# Nanobody mutations at the surface of a RelE/ParE family toxin

The surface covered by this nanobody consists of a strand near the target's N-terminus and two neighboring helices, where hydrophobic side chains lie beside a polar stretch rich in asparagine. The target is a RelE/ParE family toxin from a type II toxin-antitoxin system of Bacteroidota.

Target sequence: MKREVVITPLAFYEIENLFEFLVLKWNHKVKTKFSNKLNDIINLIADDPEMFPVSNKSRRIRKCVISKQSILFYKFNDKHIVILSLFDTRQDPNKINKIK

Starting nanobody sequence: QVQLVESGGGSVQAGGSLRLSCAASGSLSDFNAVGWFRQAPGKEREGVAALRTRDGSAYYANSVKGRFTVSLDNAKNTVYLQMNSLKPEDTALYYCAASPFFFGGRWYFGYYGYWGQGTQVTVSA

This is the structural model for those sequences.
Amino acid sequence: MKREVVITPLAFYEIENLFEFLVLKWNHKVKTKFSNKLNDIINLIADDPEMFPVSNKSRRIRKCVISKQSILFYKFNDKHIVILSLFDTRQDPNKINKIK
Amino acid sequence: QVQLVESGGGSVQAGGSLRLSCAASGSLSDFNAVGWFRQAPGKEREGVAALRTRDGSAYYANSVKGRFTVSLDNAKNTVYLQMNSLKPEDTALYYCAASPFFFGGRWYFGYYGYWGQGTQVTVSA
Repeated sequence: MKREVVITPLAFYEIENLFEFLVLKWNHKVKTKFSNKLNDIINLIADDPEMFPVSNKSRRIRKCVISKQSILFYKFNDKHIVILSLFDTRQDPNKINKIK
Repeated sequence: QVQLVESGGGSVQAGGSLRLSCAASGSLSDFNAVGWFRQAPGKEREGVAALRTRDGSAYYANSVKGRFTVSLDNAKNTVYLQMNSLKPEDTALYYCAASPFFFGGRWYFGYYGYWGQGTQVTVSA
């Protein structure tokens, strides 16, 4: 049975901010390439949510490195894939502990 | 930012056809998905058809498969929904929507961030 993909408000905000940054810093082509990569990775997660390593065992949070600057955090259950955050690796690493 | 404007709605008898259009103010190539949703009175909004902009792959709800066709005209920056063999249960407000995400066969309207105002389709018995 297919799981539904849910993108949290935090994750959606972070993704849109990164897209805006990529367009402003670079161009639409760079943003589109990243968007396609992110989309393809989320589809892979939806089909096989255990393929990427656990980041926090007690909260069952997993992480997928998207690029040098971006890590996608997610969790899942039998019905849902929940995209929790697209984390900018240049931020304070202690902020990772606050992702729920 | 992109604005989406639907047109082509109206009243038709069962068995008839309508073609909906959705014109975009910005490039639809900036999105991975464009699609059509509908909402009948007292019901939840549901996915009808979606198209991956990268390669034109189309996906349909089971209730419309074989009767509806979604297509994209990149030159006109417009997405279409051809609706054939219309039934009274197709009566709804139809929305065009766009998303940075395409998750083929998955219909979660919450990740569609850009929406039109909708166009009414009414199918009489």

All structures and binding effects are computed estimates, untested by experiment. Numbering runs sequentially along each chain and follows no antibody scheme.

Initially, the binder's CDR1 loop hydrogen bonds to target Lys31 and Ser35, and Arg54 of CDR2 forms a salt bridge with target Asp40. In CDR3, Phe101 rests against target Ile7, Ile15 and Leu38, and Phe103 against target Val5, Ile42 and Asn43. Each variant is made from, and compared with, the best design so far, called the incumbent.

## Tyrosine in place of Asn32

The predicted effect of tyrosine in place of Asn32 on binding is detrimental. This CDR1 asparagine hydrogen bonds to target Ser35 and lies against Asn39, whereas the variant cannot be placed reliably on the target. The ring may be too bulky to sit so near the helix. The starting design remains the incumbent.

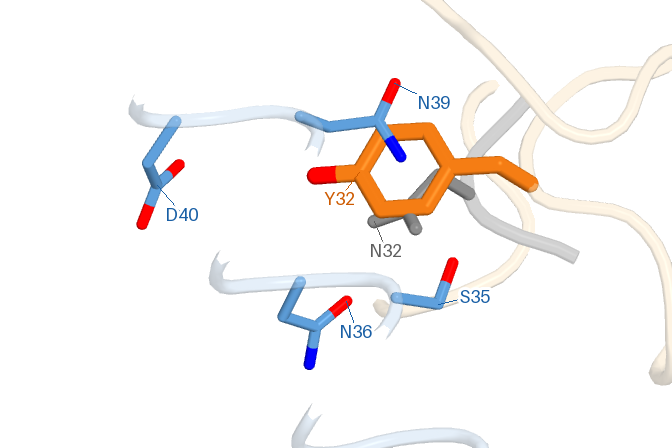
Tyrosine (orange) in place of binder Asn32 (gray), with target Ser35, Asn36, Asn39 and Asp40 in blue. Here and below, any dashes link polar atoms that lie close in one sampled model; the text goes by what most predictions agree on, which may be fewer bonds.

## Asparagine in place of Ser29

Asparagine in place of Ser29 leaves predicted affinity about as it is. Neither polar side chain engages the target consistently from this CDR1 position. The hydrogen bond from binder Asn32 to target Ser35 disappears at no evident cost, and the mutation is not retained.

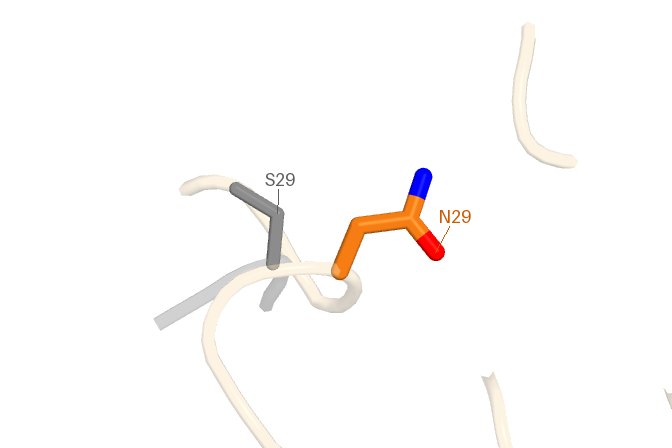
Asparagine in place of binder Ser29, with no target residue near enough to draw.

## Leucine in place of Phe102

Compared with the incumbent, the binder carrying leucine in place of Phe102 shows a loss of predicted affinity. Phe102 bonds through its backbone to target Asn39 and Asn43, while the variant yields no dependable binding geometry. Since leucine has the same backbone groups, the aromatic ring may help hold CDR3 in a shape that presents them. The incumbent stands.

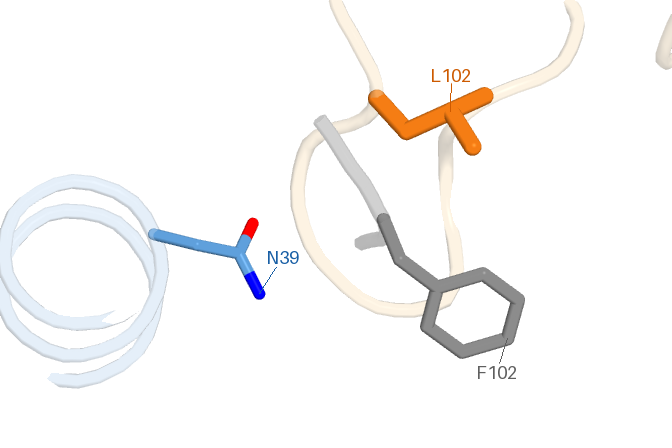
Leucine in place of binder Phe102, beside target Asn39.

## Phenylalanine in place of Tyr114

For phenylalanine in place of Tyr114, modeled binding is essentially steady. This CDR3 tyrosine only grazes target Glu16, and phenylalanine makes no lasting contact. The hydroxyl appears to contribute little in this pose, and the incumbent is unchanged.

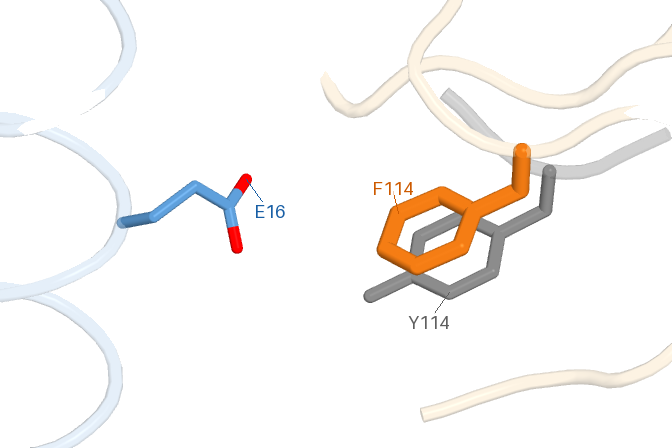
Phenylalanine in place of binder Tyr114, near target Glu16.

## Phenylalanine in place of Pro100 and arginine in place of Gly110

Here phenylalanine in place of Pro100 and arginine in place of Gly110 are examined together. Predicted binding is enhanced. Where proline scarcely reaches the target, Phe100 lies against target Phe19 and Lys31 and forms a backbone hydrogen bond to Asn39. Arg110, like the glycine before it, has no persistent partner.

Elsewhere, binder Asp30, Asn32 and Tyr111 gain hydrogen bonds to target Thr32, Asn39 and the Ile7 backbone, respectively, while binder Arg106 loses contacts at the target's N-terminus. Added hydrophobic burial is a plausible explanation, but the contributions of these CDR3 mutations cannot be separated. Both enter the new incumbent.

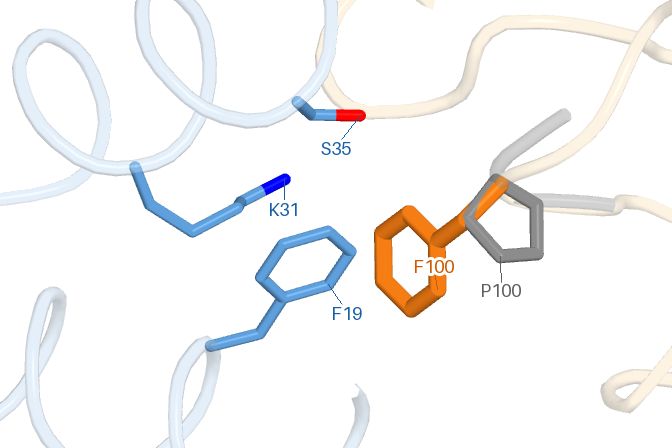
Phenylalanine in place of binder Pro100, with target Phe19, Lys31 and Ser35.

## Leucine in place of Phe100

The effect of leucine in place of Phe100 on computed binding is roughly neutral. Leucine keeps the contact with target Phe19 and adds Phe12, but gives up Lys31 and the backbone bond to Asn39. Some CDR1 hydrogen bonds also lapse. An aliphatic side chain apparently serves this hydrophobic patch about as well as a ring. The incumbent keeps Phe100.

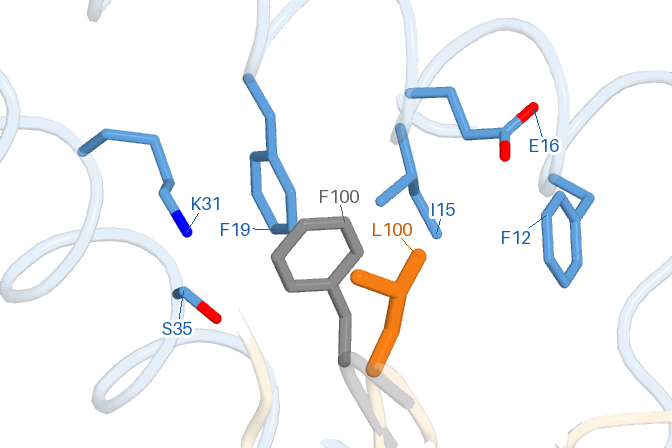
Leucine in place of binder Phe100, with target Phe12, Ile15, Glu16, Phe19, Lys31 and Ser35.

## Tyrosine in place of Phe102

Tyrosine in place of Phe102 improves predicted affinity. The backbone bonds to target Asn39 and Asn43 persist, and the hydroxyl finds no target partner. Binder Arg54 gains contact with target Asn36 and binder Arg106 with target Glu4, while binder Phe100 leaves target Lys31. These contacts do not clearly explain the gain, although the result agrees with the aromatic preference inferred from leucine at position 102. Tyr102 is carried forward.

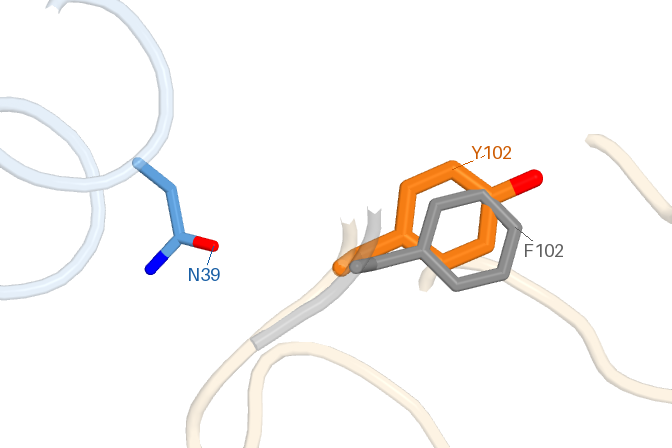
Tyrosine in place of binder Phe102, beside target Asn39.

## Tyrosine in place of Gly113

Relative to the incumbent, the binder carrying tyrosine in place of Gly113 shows a loss of modeled affinity. The CDR3 glycine makes no stable contact, whereas tyrosine reaches target Phe12, and binder Phe100 and Tyr114 engage target Glu16. However, binder Asn32 loses its hydrogen bonds to target Asn36 and Asn39, and the Phe100 backbone also releases Asn39. In this setting, accommodating the ring seems to cost more at the polar helix than it returns. The mutation is set aside.

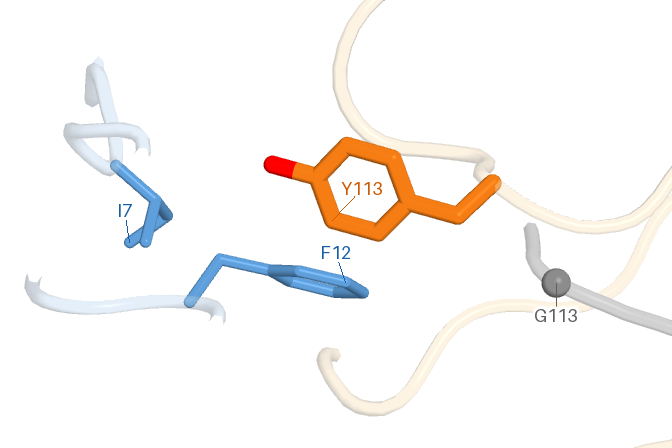
Tyrosine in place of binder Gly113, with target Ile7 and Phe12.

## Leucines in place of Tyr108 and Tyr111

For leucines in place of Tyr108 and Tyr111, predicted binding is much lower. These CDR3 tyrosines lie along the target strand, hydrogen bonding to its backbone at Val5 and Ile7, respectively. Leucine side chains cannot form such bonds: Leu108 merely touches target Glu4, and Leu111 rests on target Val5 and Ile7.

Binder Asn32 also loses hydrogen bonds, and extra packing by binder Phe101 and Phe103 evidently fails to compensate. Weaker anchoring to the strand is a likely cause, though neither mutation can be blamed alone. Neither is kept.

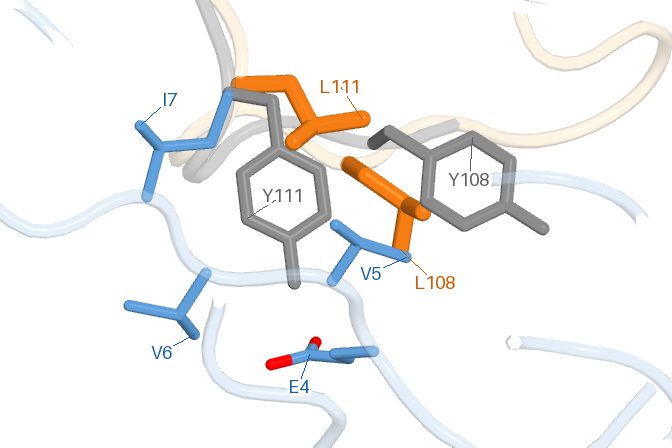
Leucines in place of binder Tyr108 and Tyr111, with the old binder laid onto the new pose beside target Glu4, Val5, Val6 and Ile7.

## Glycine in place of Asn32

Here glycine in place of Asn32 is examined. Modeled binding is greatly diminished. In the incumbent, Asn32 hydrogen bonds to target Ser35, Asn36 and Asn39, and glycine preserves none of this. Binder Tyr108 also loses its hold on target Val5. Together with the earlier tyrosine variant, this suggests that position 32 needs a compact polar side chain. Asn32 stays.

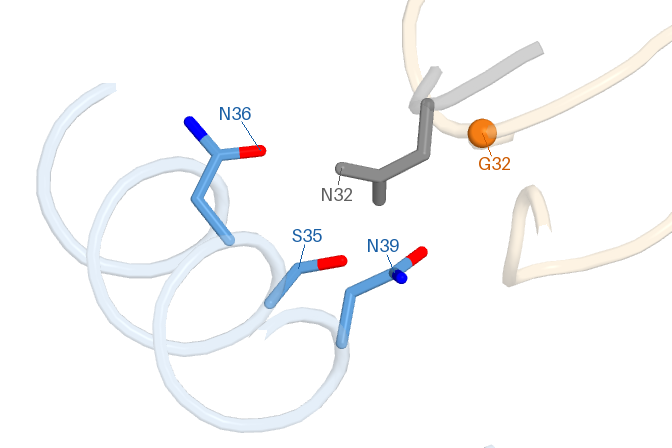
Glycine in place of binder Asn32, facing target Ser35, Asn36 and Asn39.

## Phenylalanine in place of Tyr108

The computed effect of phenylalanine in place of Tyr108 on binding is unfavorable. The ring still meets target Glu4, but both the packing against Val5 and the hydrogen bond to its backbone vanish. Because only the hydroxyl is removed, that group probably secures the ring against the strand in this pose. Tyr108 is retained.

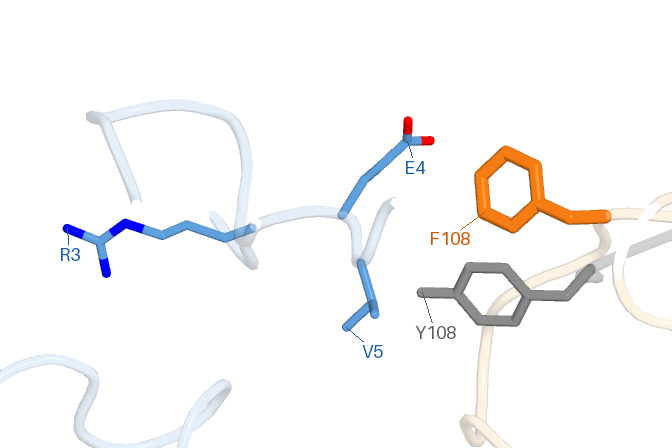
Phenylalanine in place of binder Tyr108, with target Arg3, Glu4 and Val5.

## Threonine in place of Tyr111

Threonine in place of Tyr111 strengthens predicted affinity. Tyrosine bonds to the backbone of target Ile7 and leans on Ile7 and Phe12, whereas threonine settles against Val5 and Ile7, and the binder shifts on the target. Binder Phe100 now reaches target Phe12 and Ile15, although CDR1 gives up some contacts.

Threonine is small and β-branched, a shape well suited to extended backbone, and it may let CDR3 seat more closely on the hydrophobic surface. This variant becomes the incumbent.

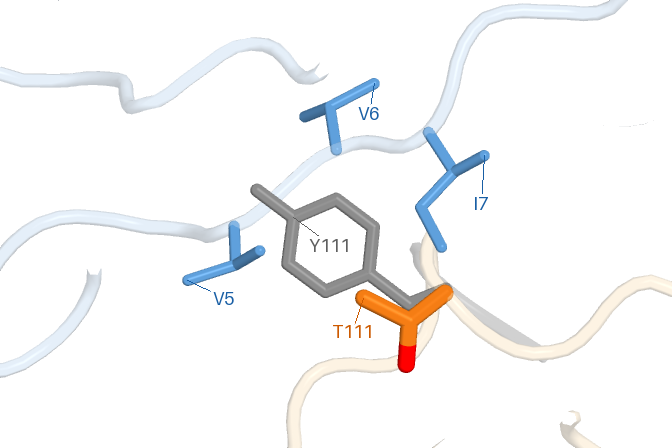
Threonine in place of binder Tyr111, with the old binder laid onto the new pose beside target Val5, Val6 and Ile7.

## Tyrosine in place of Gly113, alongside Thr111

Compared with this incumbent, the binder carrying tyrosine in place of Gly113 shows a gain in predicted affinity. Glycine only brushes target Phe12. Tyrosine fits against target Ile7, Pro9 and Phe12 and hydrogen bonds to the backbone of Ile7 and Thr8. Binder Phe103 also gains contact with target Val5.

The same mutation is unfavorable alongside Tyr111, so its value depends on position 111. The smaller threonine plausibly vacates space near target Ile7 and Phe12 that Tyr113 can then occupy. Tyr113 joins the incumbent.

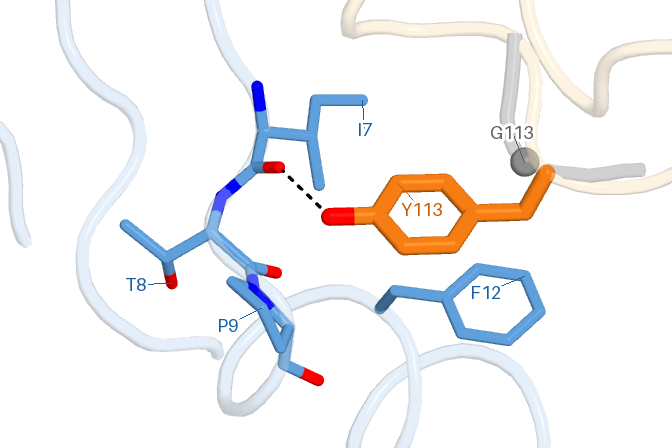
Tyrosine in place of binder Gly113, with target Ile7, Thr8, Pro9 and Phe12.

## Arginine in place of Phe100 and serine in place of Arg110

For arginine in place of Phe100 with serine in place of Arg110, expected binding is far lower. Phe100 covers target Phe12, Ile15, Glu16 and Phe19. Arg100 forms a salt bridge with Glu16, but retains packing only against Phe19 and brings its positive charge near target Lys31.

By this stage, Arg110 rests on target Val6 and pairs backbone to backbone with Ile7; serine keeps only the Val6 contact. Lost hydrophobic burial, charge repulsion and weaker strand pairing could all contribute. Both mutations are discarded.

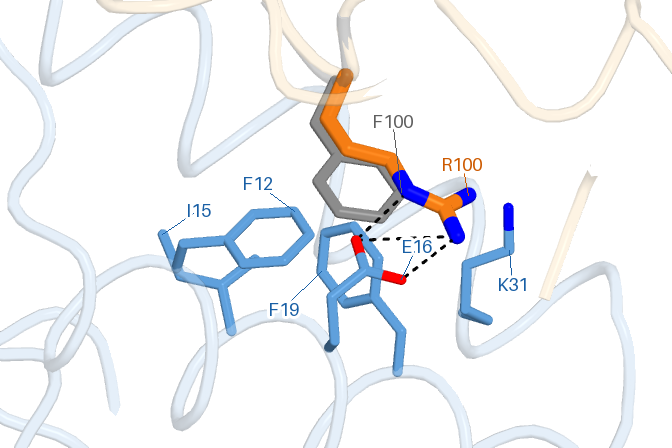
Arginine in place of binder Phe100, with target Phe12, Ile15, Glu16, Phe19 and Lys31.

## Arginine in place of Tyr113

Here arginine in place of Tyr113 is examined. Predicted binding is largely unaffected. Arginine abandons the contacts with target Ile7, Thr8 and Pro9, but stays against Phe12 and forms a salt bridge with Glu16. The new charge pair may offset what is lost. The incumbent keeps Tyr113.

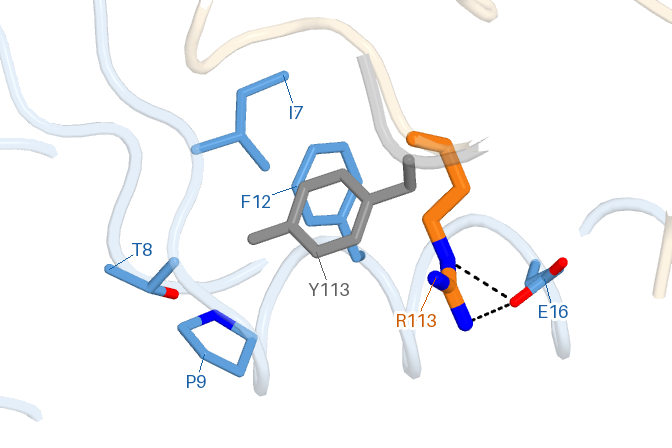
Arginine in place of binder Tyr113, with target Ile7, Thr8, Pro9, Phe12 and Glu16.

## Alanine in place of Tyr113

The modeled effect of alanine in place of Tyr113 on binding is about neutral. Of the tyrosine's target partners, alanine retains only Phe12. Binder Gln1, Arg54 and Arg106 gain hydrogen bonds, while binder Asp30 loses its own.

The tyrosine's hydrogen bonds thus seem dispensable. What tyrosine, arginine and alanine share is contact with target Phe12 and a less flexible backbone than glycine, and either could matter. The incumbent is unchanged.

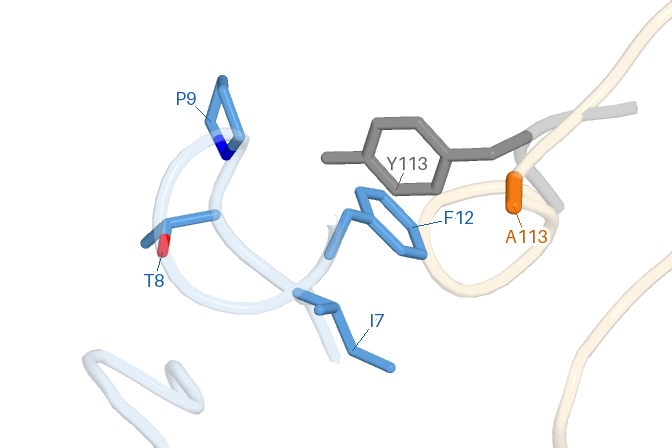
Alanine in place of binder Tyr113, with target Ile7, Thr8, Pro9 and Phe12.

## Asparagine in place of Thr111

Asparagine in place of Thr111 sharply weakens predicted affinity. Packing against target Val5 and Ile7 gives way to hydrogen bonds with their backbone. Binder Phe103, Tyr108 and Arg110 also lose packing against target Asn43, Val5 and Val6, respectively. Burying an amide means stripping it of water, and the new bonds probably repay neither that cost nor the lost nonpolar contact. Thr111 stays.

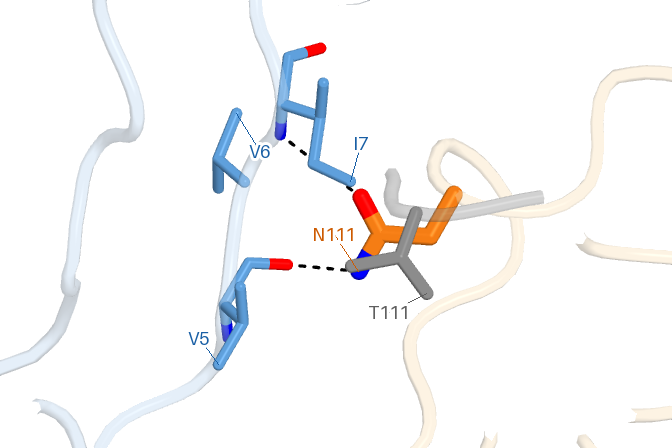
Asparagine in place of binder Thr111, with target Val5, Val6 and Ile7.

## The resulting design and the target's preferences

The best design overall carries phenylalanine in place of Pro100, tyrosine in place of Phe102, arginine in place of Gly110, threonine in place of Tyr111 and tyrosine in place of Gly113. It is predicted to bind far better than the starting nanobody, and its interface is modeled with confidence.

Final nanobody sequence: QVQLVESGGGSVQAGGSLRLSCAASGSLSDFNAVGWFRQAPGKEREGVAALRTRDGSAYYANSVKGRFTVSLDNAKNTVYLQMNSLKPEDTALYYCAASFFYFGGRWYFRTYYYWGQGTQVTVSA

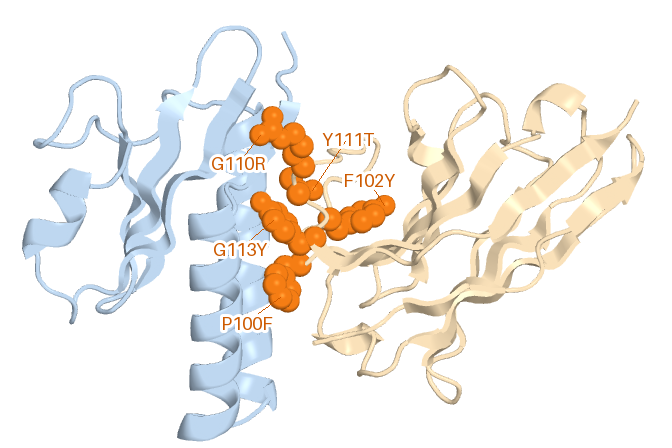
The final complex, with the target in pale blue, the binder in pale orange and the side chains that differ from the start as orange spheres.

The predictions favor a binder whose CDR3 covers the target's hydrophobic surface while following its strand. Binder position 100 suits a nonpolar side chain, phenylalanine or leucine, against target Phe12 and Phe19. Binder Phe101 and Phe103, never varied here, extend that cover toward target Ile7 and Ile42. Along the strand, the favored binder residues are tyrosine at 108 and a compact threonine at 111, with the backbone at 110 pairing with target Ile7. Once Thr111 is present, position 113 does better with tyrosine than glycine, and accepts arginine or alanine about equally.

At the target's polar helix, the predictions favor asparagine at binder position 32 and an aromatic residue, preferably tyrosine, at 102, whose backbone meets target Asn39 and Asn43. They argue against tyrosine or glycine at 32, leucine at 102, removal of the hydroxyl at 108, asparagine at 111, and tyrosines at both 111 and 113. Paired leucines at 108 and 111 are also disfavored, as is arginine at 100 combined with serine at 110.